# Fitting a nanobody to an acid-rimmed patch on a helical bundle

How do you grip a patch of small and greasy side chains ringed by negative charge? That is the problem posed by this site on a four helix bundle protein from Myxococcota. Its alanines offer little to hold, while the surrounding aspartates and glutamates are costly to bury without a polar partner.

Target sequence: MFGFRKLDVYKCAVQALPLAYGLADRADSEMKRQLKRAVLSISLNVAEGTGRRGDDQRQFYRIARGSALECAAVLDAIVALGDVEQEETSALEELLMRIVAMLTKMSAG

Starting nanobody: QVQLVESGGGLVQAGGSLRLSCTASGRTSGIRATAWFRQAPGKERDRVSAINRDGDFTWYHDSVKGRFTISRDNAKNTVYLQMNSLKPEDTAVYYCAAVPRREPGDTEPKKYWGQGTQVTVSS

The predicted pose of the binder on its target:
């Protein structure tokens, strides 16, 4: 088993994928592409970080955290534009908040 | 409770510029994002632009890209829409809407709307 599969942050990032894709399909094409790219980037950069050490590892976790923040920012705009209701984003937002909190700790130092 | 007041509308010739302001008052700390909409007579309300709370994500409808710029000043609780190279097709009432972050059991409305400001672009 790849070790990153045991990480809670990786599990949350994978769970976020179908939720983000479903919401993205209801937005305009630019926001759809940005949300899909950003959410996938979370799990990919977490996995990459587990193969690194020291400052290099922490930098990949910072990139993953930035991608999670980007997802949240796109969601805020999608809700403001009326493409989805705020209640529809709750499950994804909870996952993103957890991901950001975990990556903040993992990238410290 | 959040109140939004738009300002900066008016009459301008084609090719001109206007800057709209949307100032929020009340419990503004809960605003997650702000968007501009516009509605021309006899048409549905259309999306123009959006900005998130921190200002690090913006969106523009294709019809306004390169001409309009959304920005925010959080110290003043104000979101701006700089409208350049205006066309007669931009004539509409412009509305800002702010989305509050809602909590369980919350009675907050889904969006707060301003009263609108008229923009008229003459040819």

All structures and binding effects here come from computation, and none has been measured. Numbering runs sequentially along each chain and follows no antibody scheme. Every swap is in the nanobody, and each variant is compared with the template, meaning the best design so far.

## Ala33 to Ser, Pro100 to Trp

Ala33 in CDR1 rests against target Asp76, and the backbone of Pro100 in CDR3 hydrogen-bonds to target Gln86. The variant ranks far lower, with no reliable placement. Trading a rigid proline for a bulky indole may distort the loop, though the serine could also contribute.

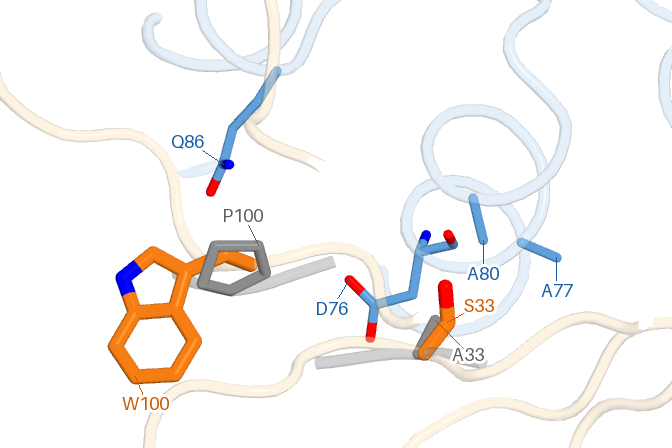
Ala33 to Ser and Pro100 to Trp on the template's pose, with old side chains gray, new ones orange, and target residues, including Asp76 and Gln86, blue. In every panel, a dashed line is a polar contact in that particular model; the discussion ignores those that don't recur across predictions.

## Phe57 to Leu, Val99 to Ile

Phe57 in CDR2 covers target Met31, Gln34, Ala73, Val74 and Ala77, while Val99 in CDR3 meets target Val79 and Ala80. This pair ranks far below the template. No convincing complex emerges, suggesting that side-chain shape matters even when hydrophobicity is preserved.

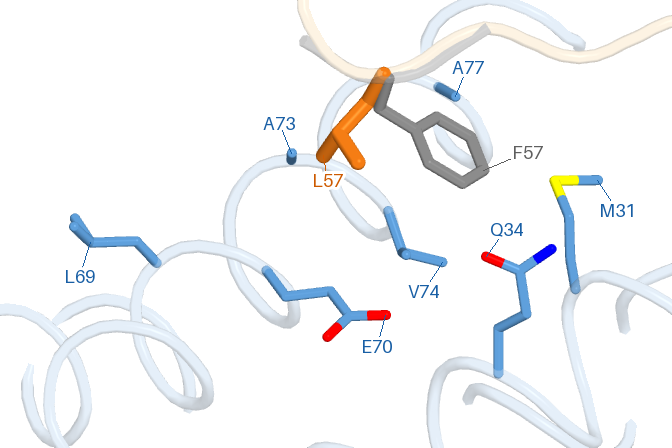
Phe57 to Leu on the template's pose, near target Met31, Ala73 and Ala77.

## Arg32 to Lys, Arg101 to His

Arg32 in CDR1 and Arg101 in CDR3 both form salt bridges with target Asp76 and Glu93, and Arg32 also hydrogen-bonds to target Gln86. The result ranks much lower, and its pose is uncertain. Histidine is shorter than arginine and mostly neutral, so it may serve these acids poorly.

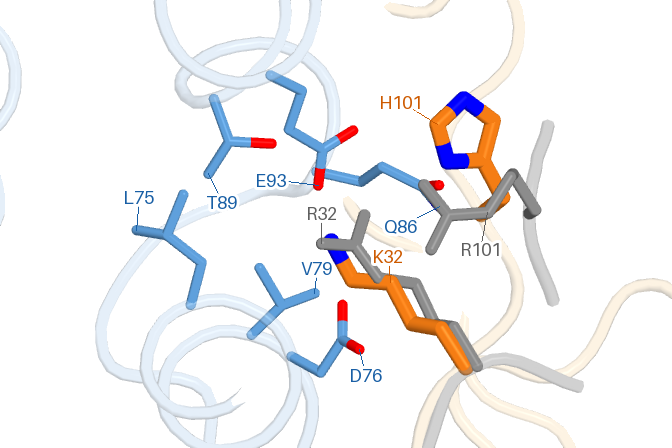
Arg32 to Lys and Arg101 to His on the template's pose, beside target Asp76, Gln86 and Glu93.

## Arg101 to Lys, Lys110 to Arg

In CDR3, Arg101 pairs with target Asp76 and Glu93, and Lys110 with target Glu85. Exchanging them ranks far lower and leaves no dependable pose. Net charge is unchanged, so the reach or geometry of a charged group probably matters.

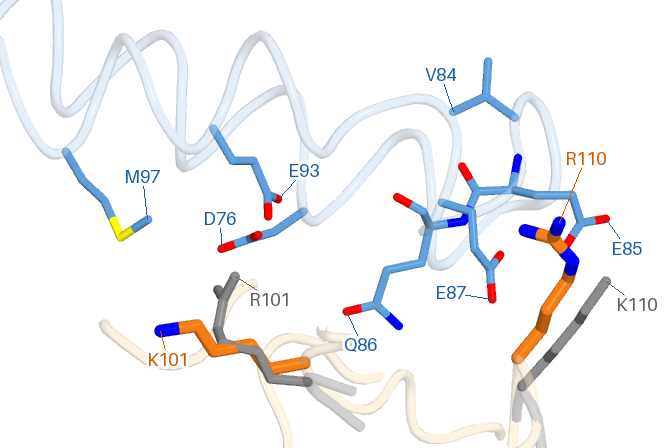
Arg101 to Lys and Lys110 to Arg on the template's pose, near target Asp76, Glu85 and Glu93.

## Arg32 to Tyr, Asp56 to Leu

Besides making its polar bonds, Arg32 lies against target Asp76 and Gln86. Asp56 in CDR2 only grazes target Ala73. This variant ranks higher, and both swaps enter the template.

Tyr32 keeps the packing on target Asp76 and Gln86 without the salt bridges or hydrogen bond, and Leu56 makes no lasting contact. These contacts do not explain the gain. Removing an aspartate near an acidic target might help, but neither swap is tested alone.

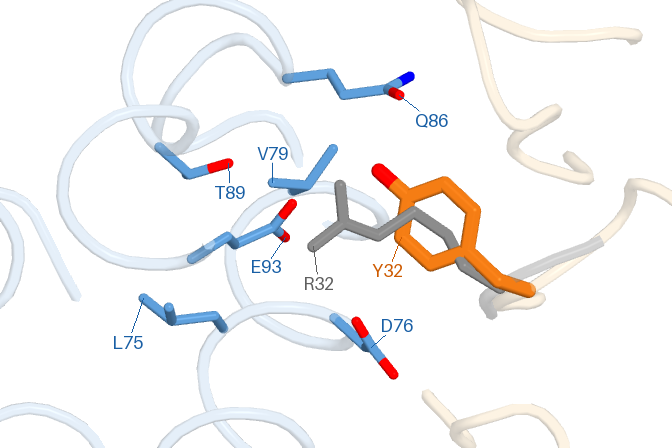
Arg32 to Tyr beside target Asp76, Gln86 and Glu93.

## Ala33 to Gly, Arg102 to Asn

Ala33 touches target Asp76. Arg102 in CDR3 makes a backbone hydrogen bond to target Gln86 and a salt bridge to target Glu87. Together the swaps rank much lower, and the binder cannot be placed reliably. Asparagine lacks the charge for that bridge, and glycine may loosen CDR1.

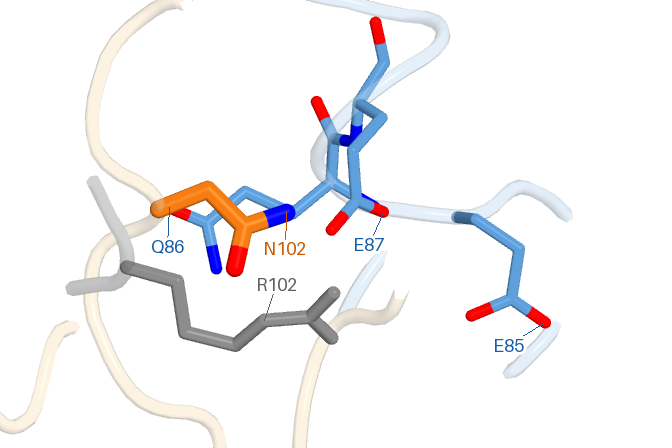
Arg102 to Asn on the template's pose, near target Glu85, Gln86 and Glu87.

## Phe57 to His, Arg101 to Lys

Phe57 sits on the patch around target Met31 and Ala73, and in this template Arg101 pairs with target Glu93. The variant ranks far lower.

The nanobody adopts a different pose. His57 contacts target Leu81 and Asp83, hydrogen-bonding to the backbone of the first and to the second, while Lys101 merely brushes target Glu70. A polar ring may suit the original patch poorly, and new hydrogen bonds need not mean a better interface.

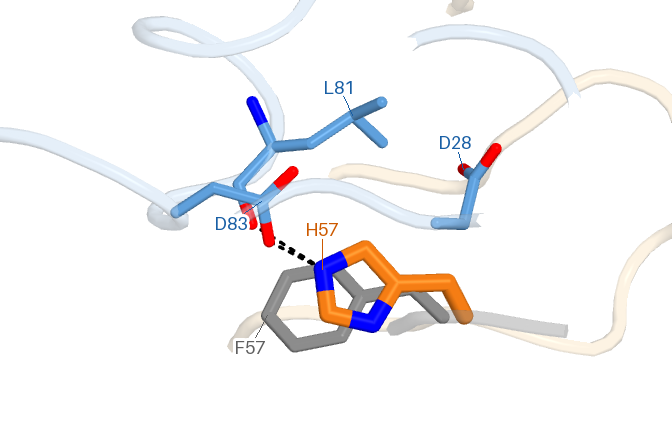
Phe57 to His near target Asp28, Leu81 and Asp83, with the template overlaid on the variant's pose.

## Phe57 to Met, Lys111 to Asp

Phe57 covers the target's Met31 patch, and Lys111 in CDR3 leans on target Ala80. This combination ranks far below the template, without a trustworthy pose. Methionine gives up the flat ring, and aspartate may be repelled by the acidic rim.

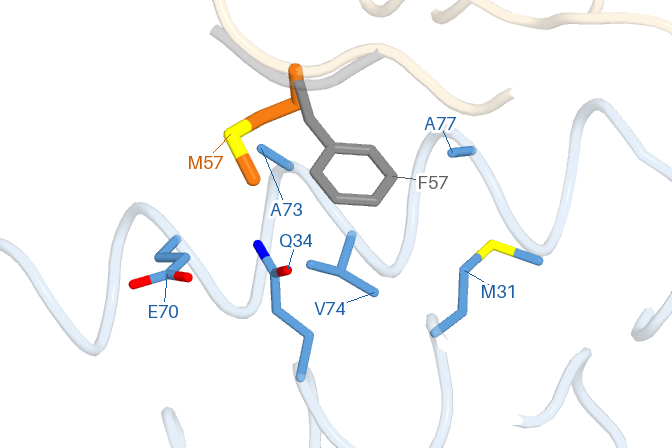
Phe57 to Met on the template's pose, near target Met31, Ala73 and Val74.

## Asn52 to Leu, Pro100 to Ala

Asn52 in CDR2 touches target Ala73 and Asp76, while the Pro100 backbone bonds to target Gln86. The pair ranks much lower, with no clear docking position. Alanine retains the backbone carbonyl but may hold it less firmly, and leucine could be an awkward neighbor for a carboxylate.

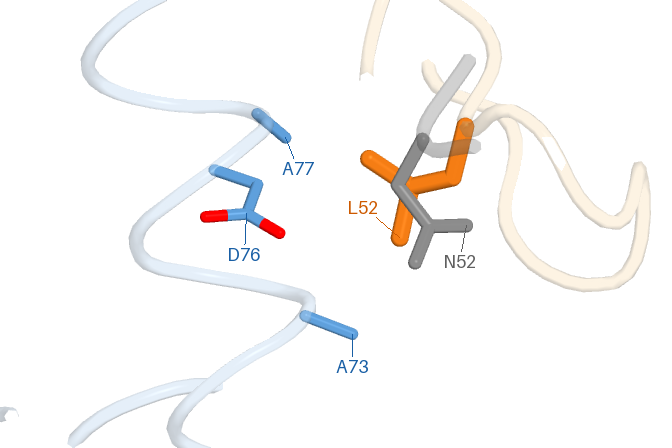
Asn52 to Leu beside target Ala73, Asp76 and Ala77.

## Phe57 to Leu, Arg102 to Asn

These swaps replace the ring over target Met31 and the charge paired with target Glu87. The variant ranks far lower, and its contacts cannot be read with confidence. Both swaps have fared badly with other partners, which casts suspicion on each without isolating either.

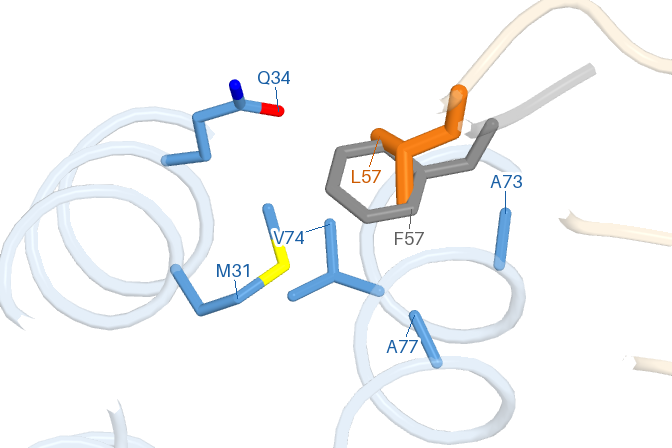
Phe57 to Leu among target Met31, Gln34, Ala73, Val74 and Ala77.

## Trp59 to Glu, Pro100 to Ile

Trp59 in CDR2 hydrogen-bonds to target Asp28 and lies against it and target Met31 and Leu81. Pro100 supplies its backbone bond to target Gln86. Replacing both ranks far lower and yields no credible pose. A likely cost is putting glutamate near an acid while uncovering nonpolar surface.

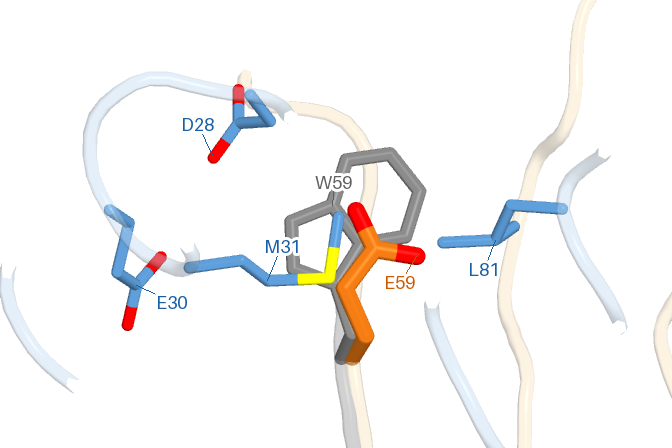
Trp59 to Glu on the template's pose, near target Asp28, Met31 and Leu81.

## Tyr32 to His, Pro100 to Thr

Tyr32 rests on target Asp76 and Gln86, the latter also being Pro100's partner. This variant ranks much lower, with its placement unresolved. The smaller ring may pack less well, but every variant lacking Pro100 has dropped sharply, which points toward loop shape.

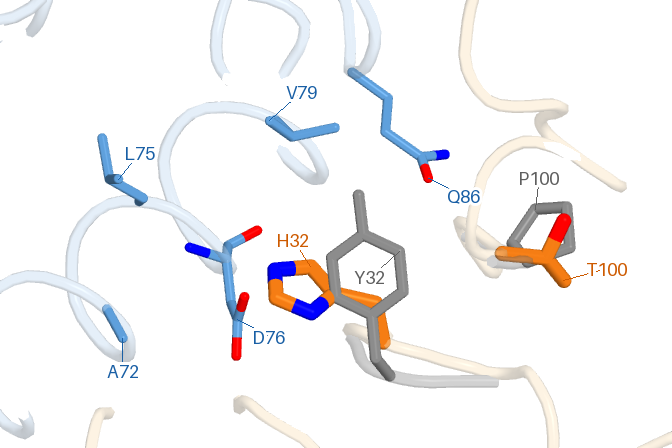
Tyr32 to His and Pro100 to Thr on the template's pose, beside target Asp76 and Gln86.

## Phe57 to Tyr, Arg102 to Ile

Phe57 faces the largely nonpolar patch at target Met31, and Arg102 bridges to target Glu87. The swaps rank far lower, giving no reliable complex. The added hydroxyl may be hard to bury, or losing the salt bridge may be enough.

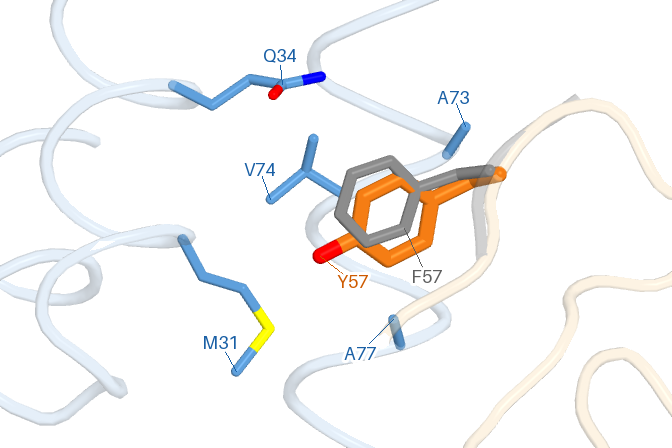
Phe57 to Tyr on the template's pose, near target Met31, Gln34 and Val74.

## Ala50 to Phe, Lys110 to Arg

Ala50 in CDR2 touches target Ala77 and Leu81, and Lys110 pairs with target Glu85. The variant ranks higher and becomes the template.

Phe50 keeps those contacts and reaches target Ala80, while Arg110 bridges to both target Glu85 and Glu87. Tyr32 gains a hydrogen bond to the target's Asp76 backbone but leaves target Gln86, and binder Ala33 and Ala35 lose their packing. The ring plausibly fills spare room over the alanines, and the broad guanidinium can span neighboring acids, though their shares of the gain are unknown. Since Arg110 is tolerated here, Lys101 looks the likelier culprit in their earlier pairing.

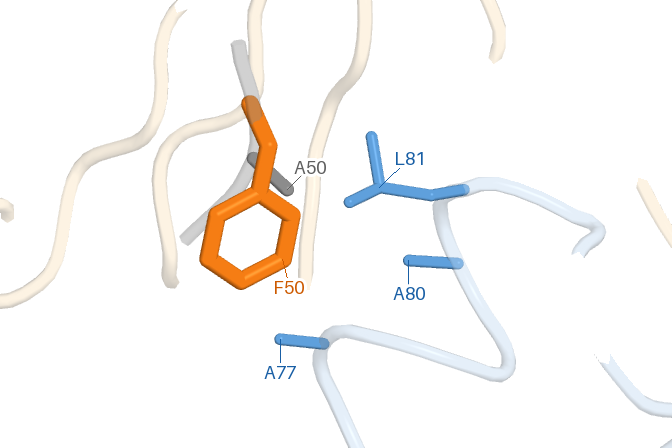
Ala50 to Phe beside target Ala77, Ala80 and Leu81.

## Tyr32 to Phe, Ala35 to Ile

Tyr32 now bonds to the target's Asp76 backbone, and Ala35 in CDR1 scarcely reaches target Ala80. This pair ranks lower, so the template stays.

Phe32 still touches target Asp76 but loses the hydrogen bond, and Ile35 presses on target Ala80. Binder Phe37 loses target Leu81, Arg110 loses target Glu87, and Lys111 stops packing against target Ala80, although binder Arg47 and Lys111 gain hydrogen bonds to the target backbone. The missing hydroxyl or a nudge from isoleucine could be responsible.

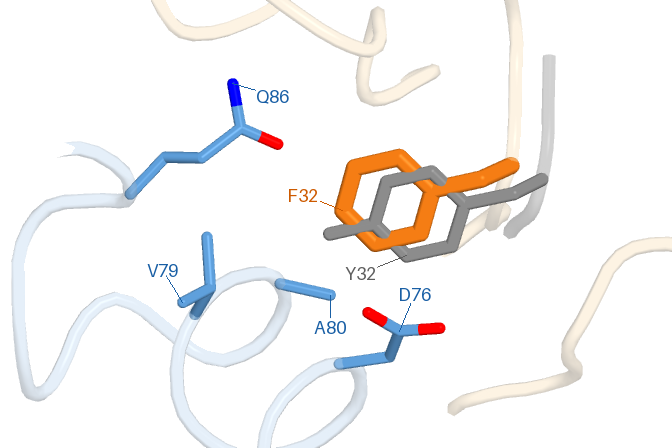
Tyr32 to Phe near target Asp76, Val79 and Ala80.

## Trp59 to Leu, Arg101 to Asn

Trp59 spans target Asp28, Met31 and Leu81, and Arg101 now pairs with target Asp76. The variant ranks far lower, with no believable pose. Leucine cannot donate the indole's hydrogen bond and asparagine is uncharged, so both acids may lose a partner.

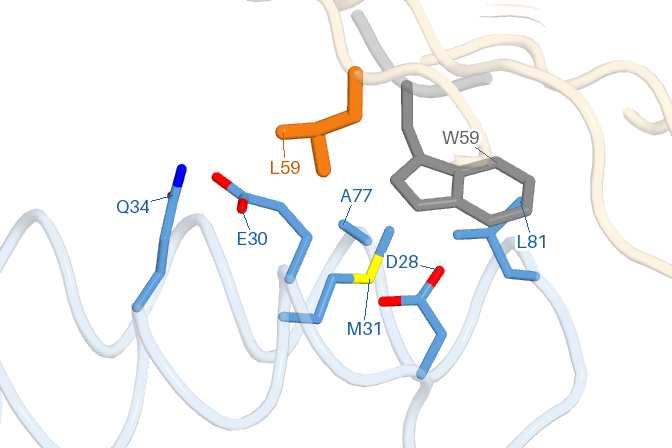
Trp59 to Leu beside target Asp28, Met31 and Leu81.

## Val99 to Ile, Arg110 to Tyr

Val99 touches target Ala80, while Arg110 engages target Glu85 and Glu87. This pair ranks much lower and cannot be placed with confidence. Tyrosine cannot form those salt bridges, and isoleucine may crowd a close fit, consistent with its earlier appearance.

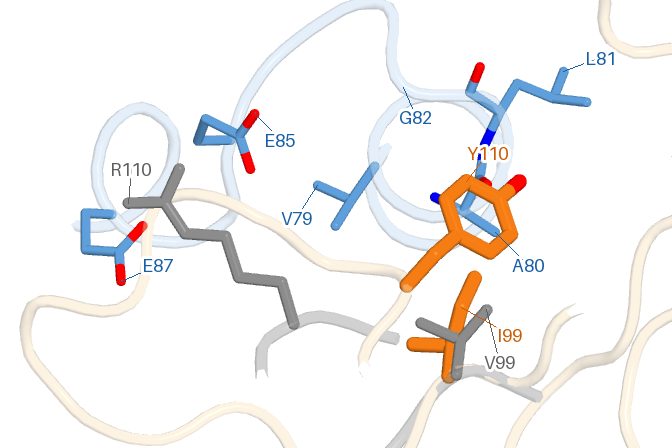
Val99 to Ile and Arg110 to Tyr on the template's pose, near target Ala80, Glu85 and Glu87.

## The resulting nanobody

The best design carries Arg32 to Tyr, Ala50 to Phe, Asp56 to Leu and Lys110 to Arg. It ranks far higher than the start, and its interface is confidently predicted.

Final sequence: QVQLVESGGGLVQAGGSLRLSCTASGRTSGIYATAWFRQAPGKERDRVSFINRDGLFTWYHDSVKGRFTISRDNAKNTVYLQMNSLKPEDTAVYYCAAVPRREPGDTEPRKYWGQGTQVTVSS

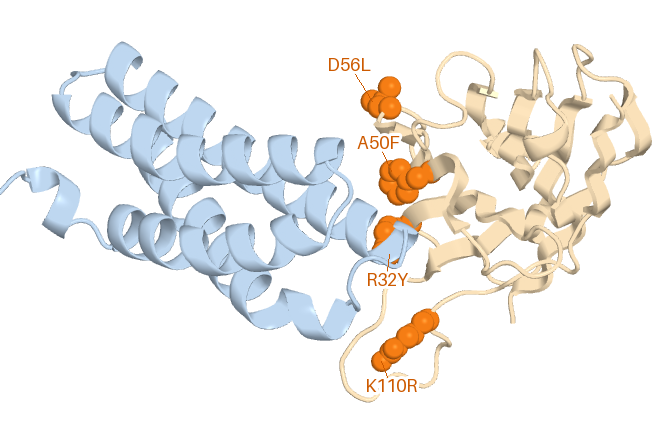
The final complex, with the target pale blue, the binder pale orange and the changed side chains as orange spheres.

## What this target wants

The predictions favor aromatic cover over the target's Met31, Ala73, Ala77, Ala80 and Leu81. Binder Phe50, Phe57 and Trp59 supply it, supported by Phe37, Val99 and Lys111. At the edge, they favor rings that also donate a hydrogen bond: Trp59 to target Asp28, and Tyr32 to the target's Asp76 backbone.

Around the rim, they favor well-placed positive charge. Binder Arg101 meets target Asp76, Arg102 and Arg110 serve target Glu87, and Arg110 also holds target Glu85. Framework Arg47 and Lys65 pair with target Asp83 and Glu30, respectively.

The rankings argue against replacing binder Phe57, Trp59 or Pro100, shortening the CDR3 arginines, or adding acids at the interface. Because the swaps come in pairs, these preferences are inferences, firmest where changes at one position rank lower with several different partners.